Side-chain changes in a nanobody modelled against ATP synthase subunit s

The binder covers a surface of helices and adjoining loops, rich in aromatic and aliphatic side chains, near the N-terminus of mitochondrial ATP synthase subunit s. All structures and binding effects described here are predicted by computation, not measured.

The target sequence is MMLFGKISQQLCGLKKLPWSRDSRYFWGWLNAVFNKVDHDRIRDVGPDRAASEWLLRCGAMVRYHGQQRWQKDYNHLPTGPLDKYKIQAIDATDSCIMSIGFDHMEGLQYVEKIRLCKCHYIEDGCLERLSQLENLQKSMLEMEIISCGNVTDKGIIALHHFRNLKYLFLSDLPGVKEKEKIVQAFKTSLPSLELKLDLK

The starting nanobody sequence is QVQLQESGGGLVQPGGSLRLSCAASGSTISDYVIGWYRQAPGKQRELVAAILTSGEPLYADSVKGRFTISRDNAKNTVYLQMNSLKPEDTAVYYCTAGDEETRRLYWGQGTQVTVSS

A model of the two together, with the target as the first chain:
């Protein structure tokens, strides 16, 4: 039985210790291996299964269209027809996902909801990358970004490319400085968006 | 605290094999993530393989398929089997133990591997 969940939880706690350069490299190398895209795997099992494996190995959860239950145990991912399971929602709370893993998102066509909470490796470039994926621009309906300390106004503004986005919740984002400008930008670009701010 | 001693380095021809050992004392080796670094002359250290506390092995792309990391808990030792060696594998190889709680690393003194005809 694979034990990816345990080590990913430990990797996700890396943000605050005053580490030596060698220690940061060692633990960062492990996280990079967990995030690395395997294009042969994507070809063999399809983008939704490959992304599910990446997300769960990094401590996230997925929910498939037509299902009420979240998938959070890597070892219990469905074994049935691979084209049956299309990711609808991603909860990346406390996960160690990082920019190099986001190529897994390129082939996902049906993702409607993404929650990023306490994702210490997520920064503006990750949000900019997501916002440029044409499939997500069409499919995304709801997004929550909570307690992601490396996200700033720039990354948030990039989300206007999600042209069907109906709900955006932003909370505890110390890198966001000009919330009134964000409100005005989204009023212009996504006038029917429900923007909920819990920012100080 | 954990002390690490590497052995098994030497001179080998291209295409040959070597088996490095990392013996631990002062602590149980399976309590640590064990990594193998290498450092070629004039280059920075690079991690090439690791074995998690669970026993799961991880590899850098440059050695995948050629190197195998394993752990023998009864001997308190981690091994790196290096096959199909190339001149670019020439380096000092260091064993490192990573403590998951403190994130501290503990180092061995290194063993030289030279791949040359």
């Amino acid at each position: 039985m694979m034990l990816f969940g345990k080590i990913s939880q430990q990797l996700c706690g890396l943000k605050k210790l005053p580490w030596s350069r060698d220690s940061r490299y060692f633990w960062g190398w492990l996280n990079a291996v967990f995030n690395k895209v395997d294009h042969d795997r994507i070809r063999d099992v399809g983008p939704d299964r490959a992304a599910s494996e990446w997300l769960l190995r990094c401590g996230a959860m997925v929910r498939y269209h037509g299902q009420q239950r979240w998938q959070k145990d890597y070892n219990h991912l469905p074994t049935g027809p691979l084209d049956k399971y299309k990711i609808q929602a991603i909860d990346a709370t406390d996960s160690c996902i990082m920019s190099i893993g986001f190529d897994h998102m390129e082939g996902l066509q049906y993702v409607e909801k993404i929650r990023l909470c306490k994702c210490h490796y997520i920064e503006d470039g990750c949000l900019e990358r997501l916002s440029q994926l044409e499939n997500l621009q069409k499919s995304m309906l709801e997004m929550e970004i909570i307690s992601c300390g490396n996200v700033t106004d720039k990354g948030i503004i990039a989300l206007h490319h999600f042209r069907n986005l109906k709900y955006l919740f932003l909370s505890d984002l110390p890198g966001v400085k000009e919330k009134e400008k964000i409100v005005q930008a989204f009023k212009t670009s996504l006038p029917s968006l429900e923007l909920k701010l819990d920012l100080k | 605290q954990v002390q690490l001693q590497e052995s098994g380095g030497g001179l080998v021809q291209p295409g040959g094999s070597l088996r490095l050992s990392c013996a631990a004392s002062g602590s149980t080796i399976s309590d640590y993530v064990i990594g193998w670094y290498r450092q070629a002359p004039g280059k920075q250290r690079e991690l090439v393989a690791a074995i998690l506390t669970s026993g799961e092995p991880l590899y850098a792309d440059s050695v995948k398929g050629r190197f195998t990391i394993s752990r023998d808990n009864a001997k308190n030792t981690v091994y790196l089997q290096m096959n199909s060696l190339k001149p670019e594998d020439t380096a000092v190889y260091y064993c490192t133990a990573g403590d998951e709680e403190t994130r501290r690393l503990y180092w061995g003194q290194g063993t030289q591997v030279t791949v040359s005809s």

Numbering is sequential along each chain rather than by an antibody scheme. Initially, binder Val33, Tyr37, Leu47 and Leu105 surround target Phe26, while CDR2 covers target Phe4, Ile7 and the stretch from Trp29 to Phe34. Every change below is made in the binder and judged against the best design so far.

Round 1 introduces Gly35Ser/Ser54Thr/Glu56Met/Leu105Ala, and the modelled interaction gets weaker. No reliable pose emerges. Leu105 lies against target Asp22, Ser23 and Phe26, which alanine may be too short to cover, but any of the four changes could be responsible.

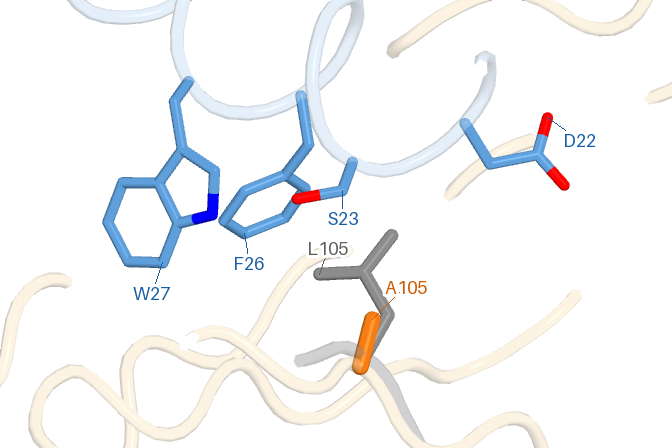
Leu105Ala, overlaid on the earlier pose, near target Asp22, Ser23, Phe26 and Trp27, with the old side chain gray, the new one orange and target residues blue. Dashes in these pictures mark polar contacts in a single prediction; only those that persist from model to model count as bonds in the text.

In round 2, Glu56Tyr/Arg103Gly is predicted to strengthen binding, and both changes are kept. Tyr56 in CDR2 meets target Phe4 as the glutamate did, but offers an aromatic ring in place of a charge. In CDR3, Gly103 gives up the arginine's hydrogen bond to the target Gln10 backbone and its packing against Leu14, Trp19 and Trp27, while retaining backbone hydrogen bonds to Ser23 and Trp27. The long side chain thus appears dispensable, although neither change can be credited alone.

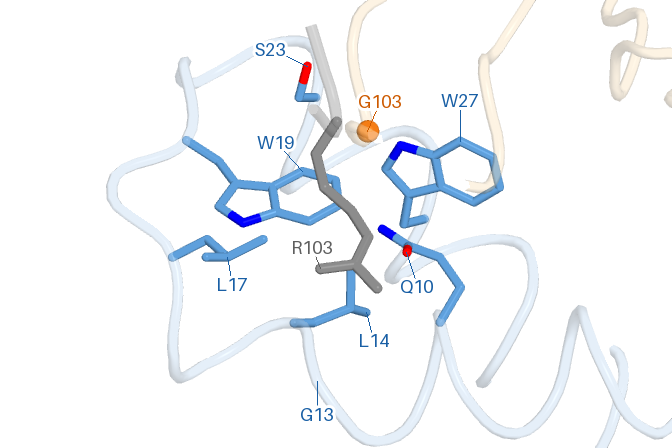
Arg103Gly with target Gln10, Leu14, Trp19, Ser23 and Trp27.

Leu52Thr, in round 3, leaves predicted binding about the same and is not adopted. Leu52 in CDR2 reaches target Phe4, Ile7 and Phe34, whereas the shorter threonine reaches only Phe34. The contacts do not explain why this loss costs so little.

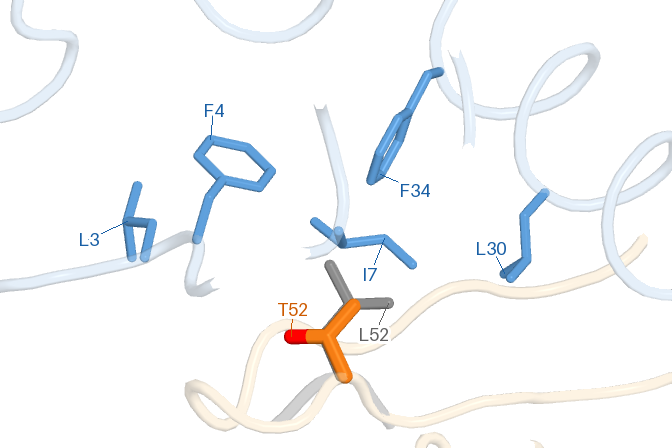
Leu52Thr with target Phe4, Ile7, Leu30 and Phe34.

Round 4 tests Leu52Asn, which underperforms badly in silico. The model no longer places the binder with confidence. Threonine retains a methyl group for this nonpolar patch, whereas asparagine presents an amide that may be buried without hydrogen-bond partners.

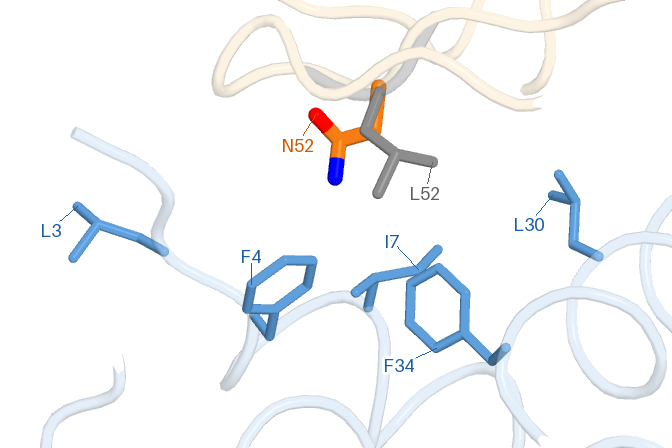
Leu52Asn, overlaid on the earlier pose, with target Phe4, Ile7, Leu30 and Phe34.

With Glu100Tyr in round 5, the modelled interaction is essentially unchanged, so the glutamate stays. Glu100 in CDR3 now rests against target Ile7. Tyrosine extends to Gln10 and Trp27 as well, and binder Val33 picks up target Leu30, yet the wider contact brings no evident benefit.

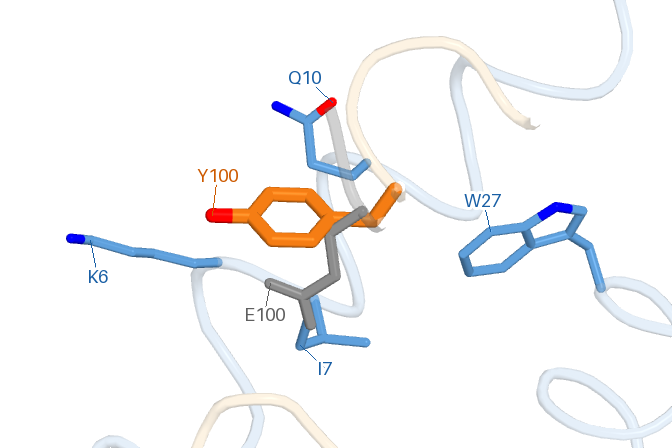
Glu100Tyr with target Lys6, Ile7, Gln10 and Trp27.

Gly35Leu, in round 6, is predicted to impair binding severely. Gly35 in CDR1 only grazes target Phe26, and the variant has no dependable pose. The glycine probably leaves room for the target ring, which a leucine would crowd.

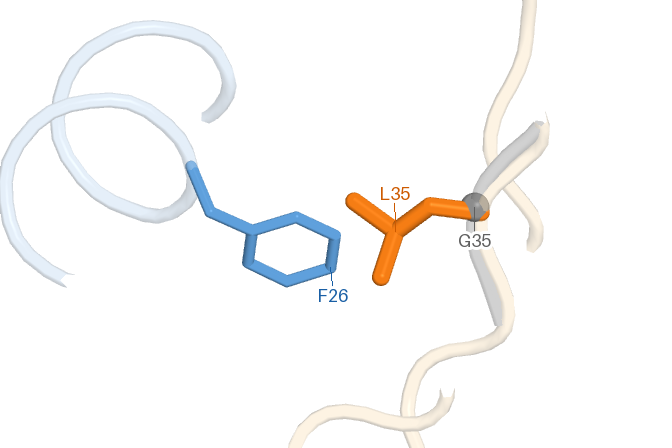
Gly35Leu, overlaid on the earlier pose, beside target Phe26.

Round 7 combines Ser54Trp/Gly98Met/Glu100Gln/Leu105Val, and the modelled interaction gets much weaker. The binder's position becomes uncertain. Methionine adds bulk where Gly98 skims target Phe26 and Trp27, and tryptophan greatly enlarges the residue beside target Leu3, but the individual effects cannot be separated.

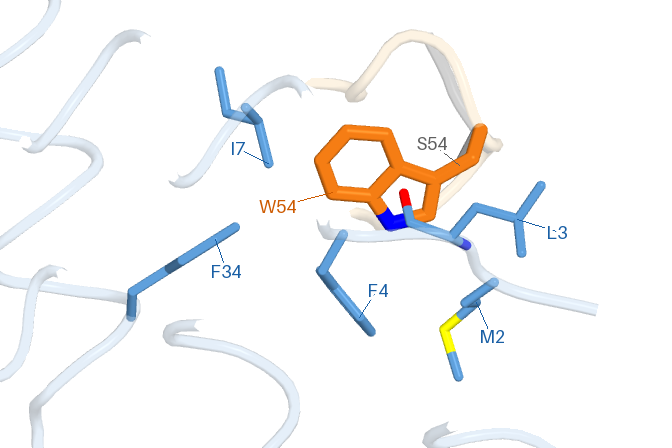
Ser54Trp, overlaid on the earlier pose, with target Met2, Leu3 and Phe4.

In round 8, Ala50Val/Ser54Pro/Gly103Tyr/Leu105Phe is predicted to weaken binding sharply. No convincing complex forms. Larger side chains arrive beside target Trp29, Ser23 and Phe26, and proline restricts the CDR2 backbone, so either crowding or loop distortion is plausible.

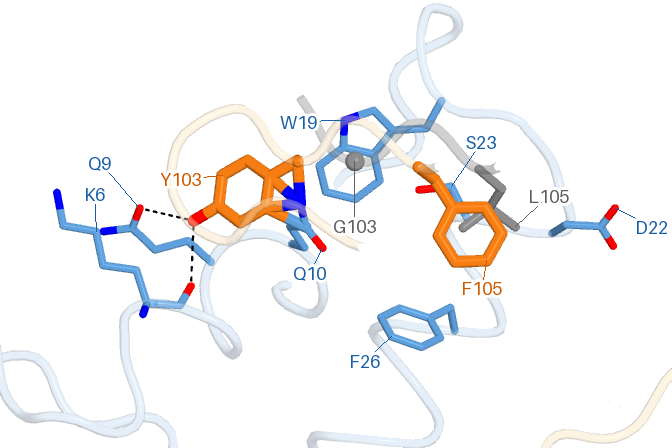
Gly103Tyr and Leu105Phe with target Gln10, Trp19, Asp22, Ser23 and Phe26.

Round 9 makes the single change Ser54Phe, which outperforms the best design so far by a wide margin in silico and is carried forward. Serine touches only target Leu3, while phenylalanine packs against both Leu3 and Phe4. The ring likely shields these hydrophobic side chains from water in a way that a small hydroxyl-bearing residue cannot.

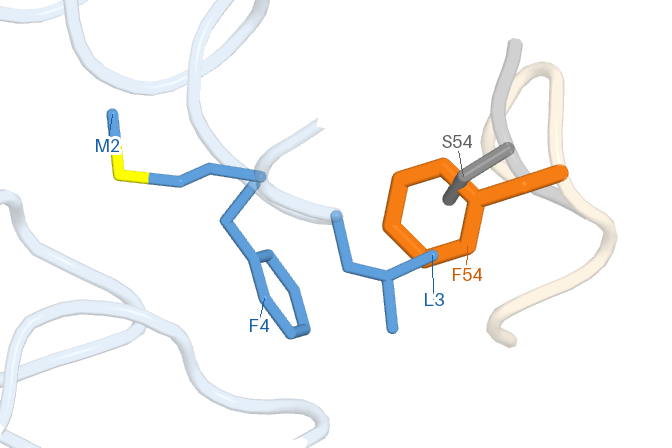
Ser54Phe with target Met2, Leu3 and Phe4.

After Tyr56Lys/Gly103Ser in round 10, the modelled interaction is far weaker. The pose is unresolved. Lysine replaces the ring next to target Phe4 with a flexible, charged chain, and serine may restrict the backbone that bonds to target Ser23 and Trp27. Either could account for the loss.

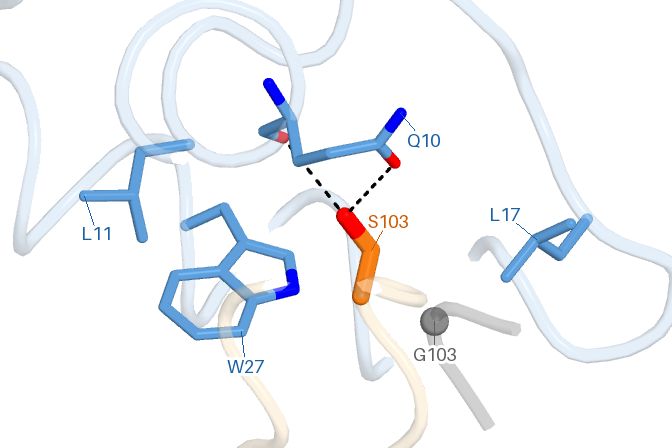
Gly103Ser with target Gln10, Leu11, Leu17 and Trp27.

Leu105Ile, in round 11, makes no appreciable difference to predicted binding and is set aside. The CDR3 side chain keeps target Ser23 and Phe26 and trades Asp22 for Trp27. The two isomers seem to cover this spot about equally well.

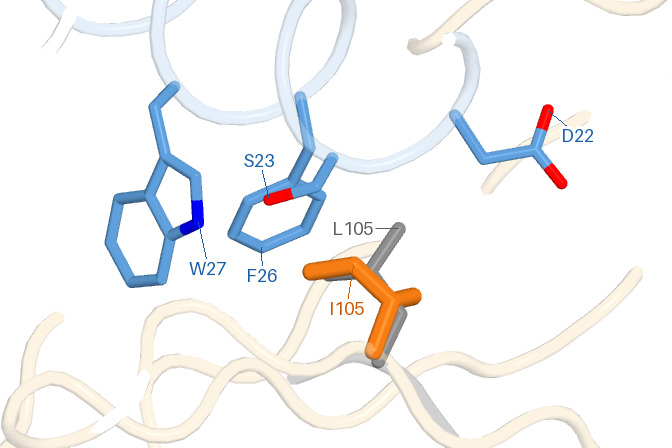
Leu105Ile with target Asp22, Ser23, Phe26 and Trp27.

Round 12 applies Ile29Val/Phe54Ser/Tyr56Glu/Gly103Phe, and the variant falls far behind in silico. It finds no trustworthy pose. Ile29 has no stable target contact to lose, but both rings facing target Phe4 are removed, including the one whose predicted value round 9 isolates. Bulk at position 103 may add to the damage.

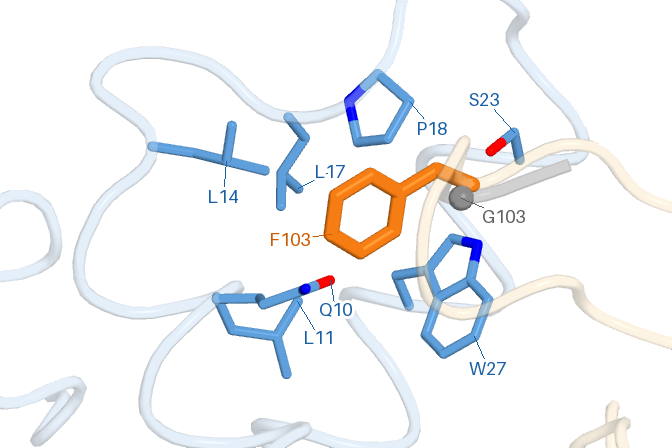
Gly103Phe with target Gln10, Leu11, Leu14, Ser23 and Trp27.

In round 13, Leu58Phe/Glu100Val/Arg104His/Leu105Ile is predicted to improve binding, and all four changes are retained. Phe58 lays a broader, flatter surface against the same target residues as the leucine: Trp29, Leu30, Val33 and Phe34. Val100 puts a nonpolar group against target Ile7 and adds Lys6. His104, like the arginine, scarcely meets target Ser23, and Ile105 repeats the trade seen in round 11.

Elsewhere, binder Leu52 gains target Leu30, and Phe54 and Tyr56 both reach target Met2, while a salt bridge from binder Lys64 to target Asp38 is lost. Better hydrophobic packing is a reasonable explanation, but no single change is shown to supply it, and Ile105 alone was neutral.

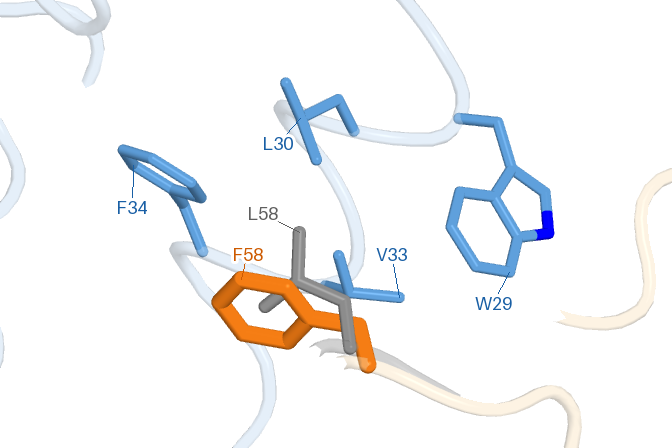
Leu58Phe with target Trp29, Leu30, Val33 and Phe34.

Round 14 brings in Gly35Ala/Leu52Arg/Thr96Ile/Gly103Ile, which is predicted to impair binding greatly. The binder shifts on the target. Arg52 leaves target Phe4, Ile7 and Leu30 and hydrogen-bonds to the backbone of Arg57 and Cys58, while Ile103 loses the bond to Ser23 and touches His120. Ala35 and Ile96 now press on target Phe26, but binder Val33 loses that ring and Leu47 loses its backbone hydrogen bond and packing with target Tyr25. The new contacts apparently fail to replace the original seating.

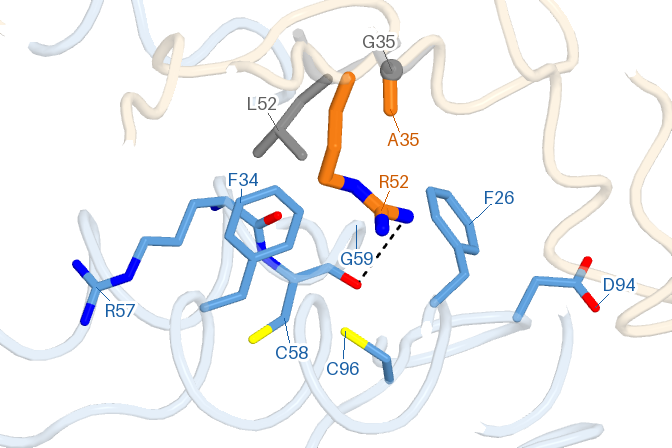
Leu52Arg and Gly35Ala, with the old binder overlaid on the new pose, among target Phe26, Phe34, Arg57 and Cys58.

With Leu52Arg/Gly103Phe/His104Tyr/Ile105Leu in round 15, the modelled interaction weakens drastically. The pose moves here too. Arg52 trades most of its hydrophobic partners for hydrogen bonds to the backbone of target Cys58 and Asp94. Phe103 keeps its backbone bonds and packs against target Trp27, His120 and Tyr121, Tyr104 makes no lasting contact, and Leu105 returns to Asp22. Binder Arg45 gains a salt bridge to target Asp22, but Leu47 again lets go of Tyr25. Both displaced designs carry Arg52 and a bulky residue 103, making these the likeliest causes.

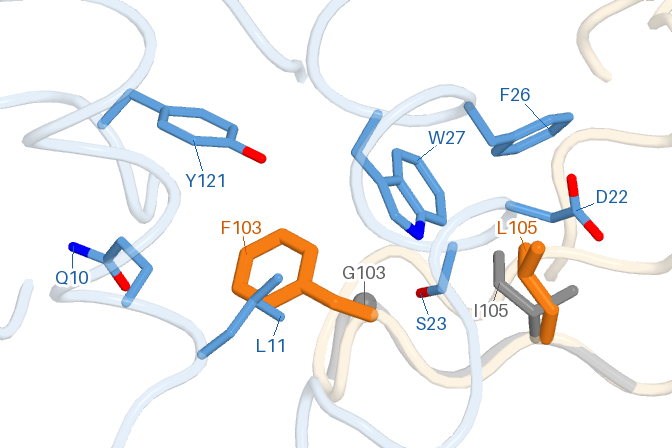
Gly103Phe and Ile105Leu, with the old binder overlaid on the new pose, among target Asp22, Ser23, Phe26, Trp27 and Tyr121.

Val33Phe, in round 16, is predicted to weaken binding greatly. Val33 in CDR1 fits against target Phe26 and Trp27, and with phenylalanine the model cannot settle on a pose. The space probably cannot hold another ring.

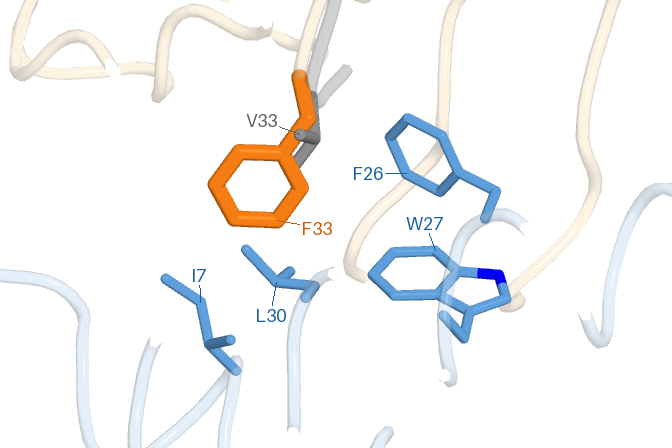
Val33Phe with target Ile7, Phe26, Trp27 and Leu30.

Round 17 tries Gly98Ile, and the modelled interaction becomes much weaker. Gly98 in CDR3 lightly brushes the same two target rings, and the variant lacks a credible pose. A branched side chain may collide with them or distort the loop.

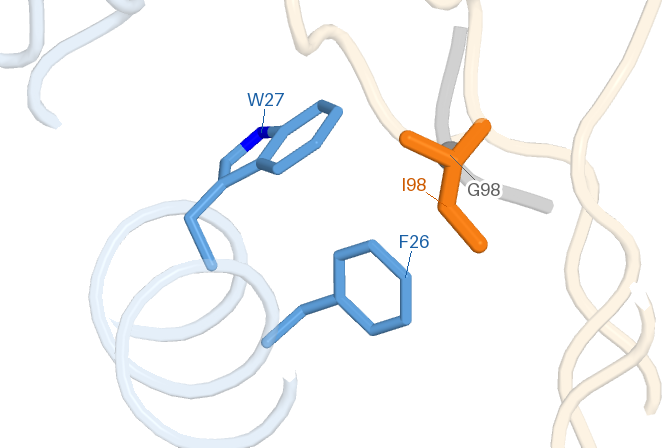
Gly98Ile with target Phe26 and Trp27.

In round 18, Val33Trp/Tyr59Trp underperforms heavily in silico. The binding mode is again undefined. Tyr59 has only marginal contact with target Trp29, and although its replacement may contribute, crowding at position 33 would agree with round 16.

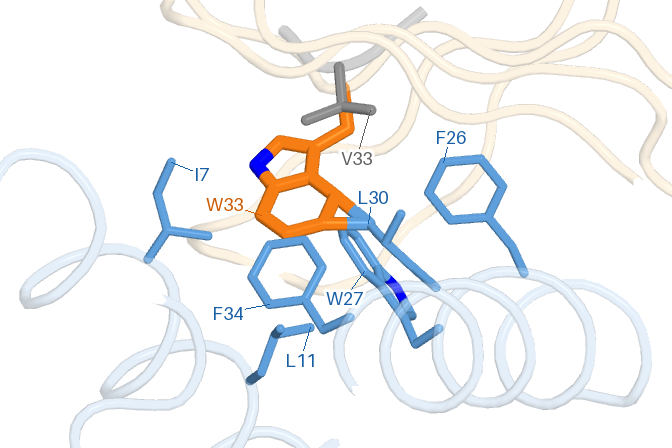
Val33Trp with target Ile7, Phe26, Trp27 and Leu30.

The best design overall comes from round 13 and carries Ser54Phe/Glu56Tyr/Leu58Phe/Glu100Val/Arg103Gly/Arg104His/Leu105Ile. Its interface is modelled with confidence, and it is predicted to bind far more strongly than the starting nanobody.

Its sequence is QVQLQESGGGLVQPGGSLRLSCAASGSTISDYVIGWYRQAPGKQRELVAAILTFGYPFYADSVKGRFTISRDNAKNTVYLQMNSLKPEDTAVYYCTAGDVETGHIYWGQGTQVTVSS

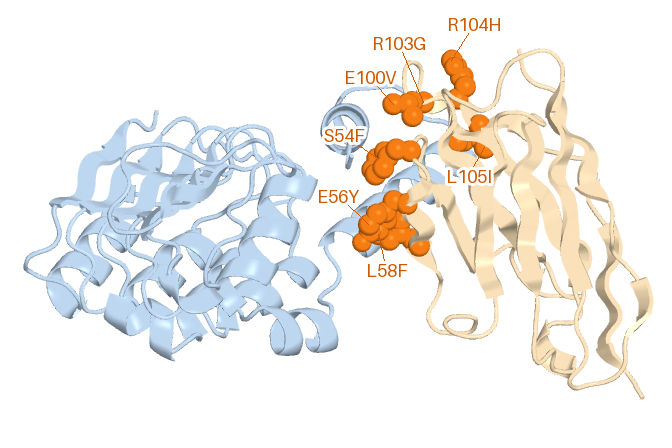
The whole final complex, with the target pale blue, the binder pale orange and the side chains that differ from the start as orange spheres.

The predictions favor aromatic cover for the target's N-terminal Met2, Leu3 and Phe4, most clearly from binder Phe54, accompanied by Tyr56. Binder Phe58 over target Trp29 to Phe34 and Val100 against Lys6 and Ile7 also belong to the preferred design, though their support comes only from combined changes. Position 52 suits leucine and tolerates threonine, and position 105 takes leucine or isoleucine. The untested framework residues Tyr37, Leu47, Asp61 and Trp107 complete the interface, meeting target Tyr25, Phe26, Lys36 and Asp22.

Around target Phe26 and Trp27, the predictions favor small binder residues: Val33, Gly35, Gly98 and probably Gly103, whose backbone bonds to target Ser23 and Trp27. They argue against added bulk at these positions, against asparagine and probably arginine at position 52, and against exchanging the hold on target Tyr25 for new contacts elsewhere.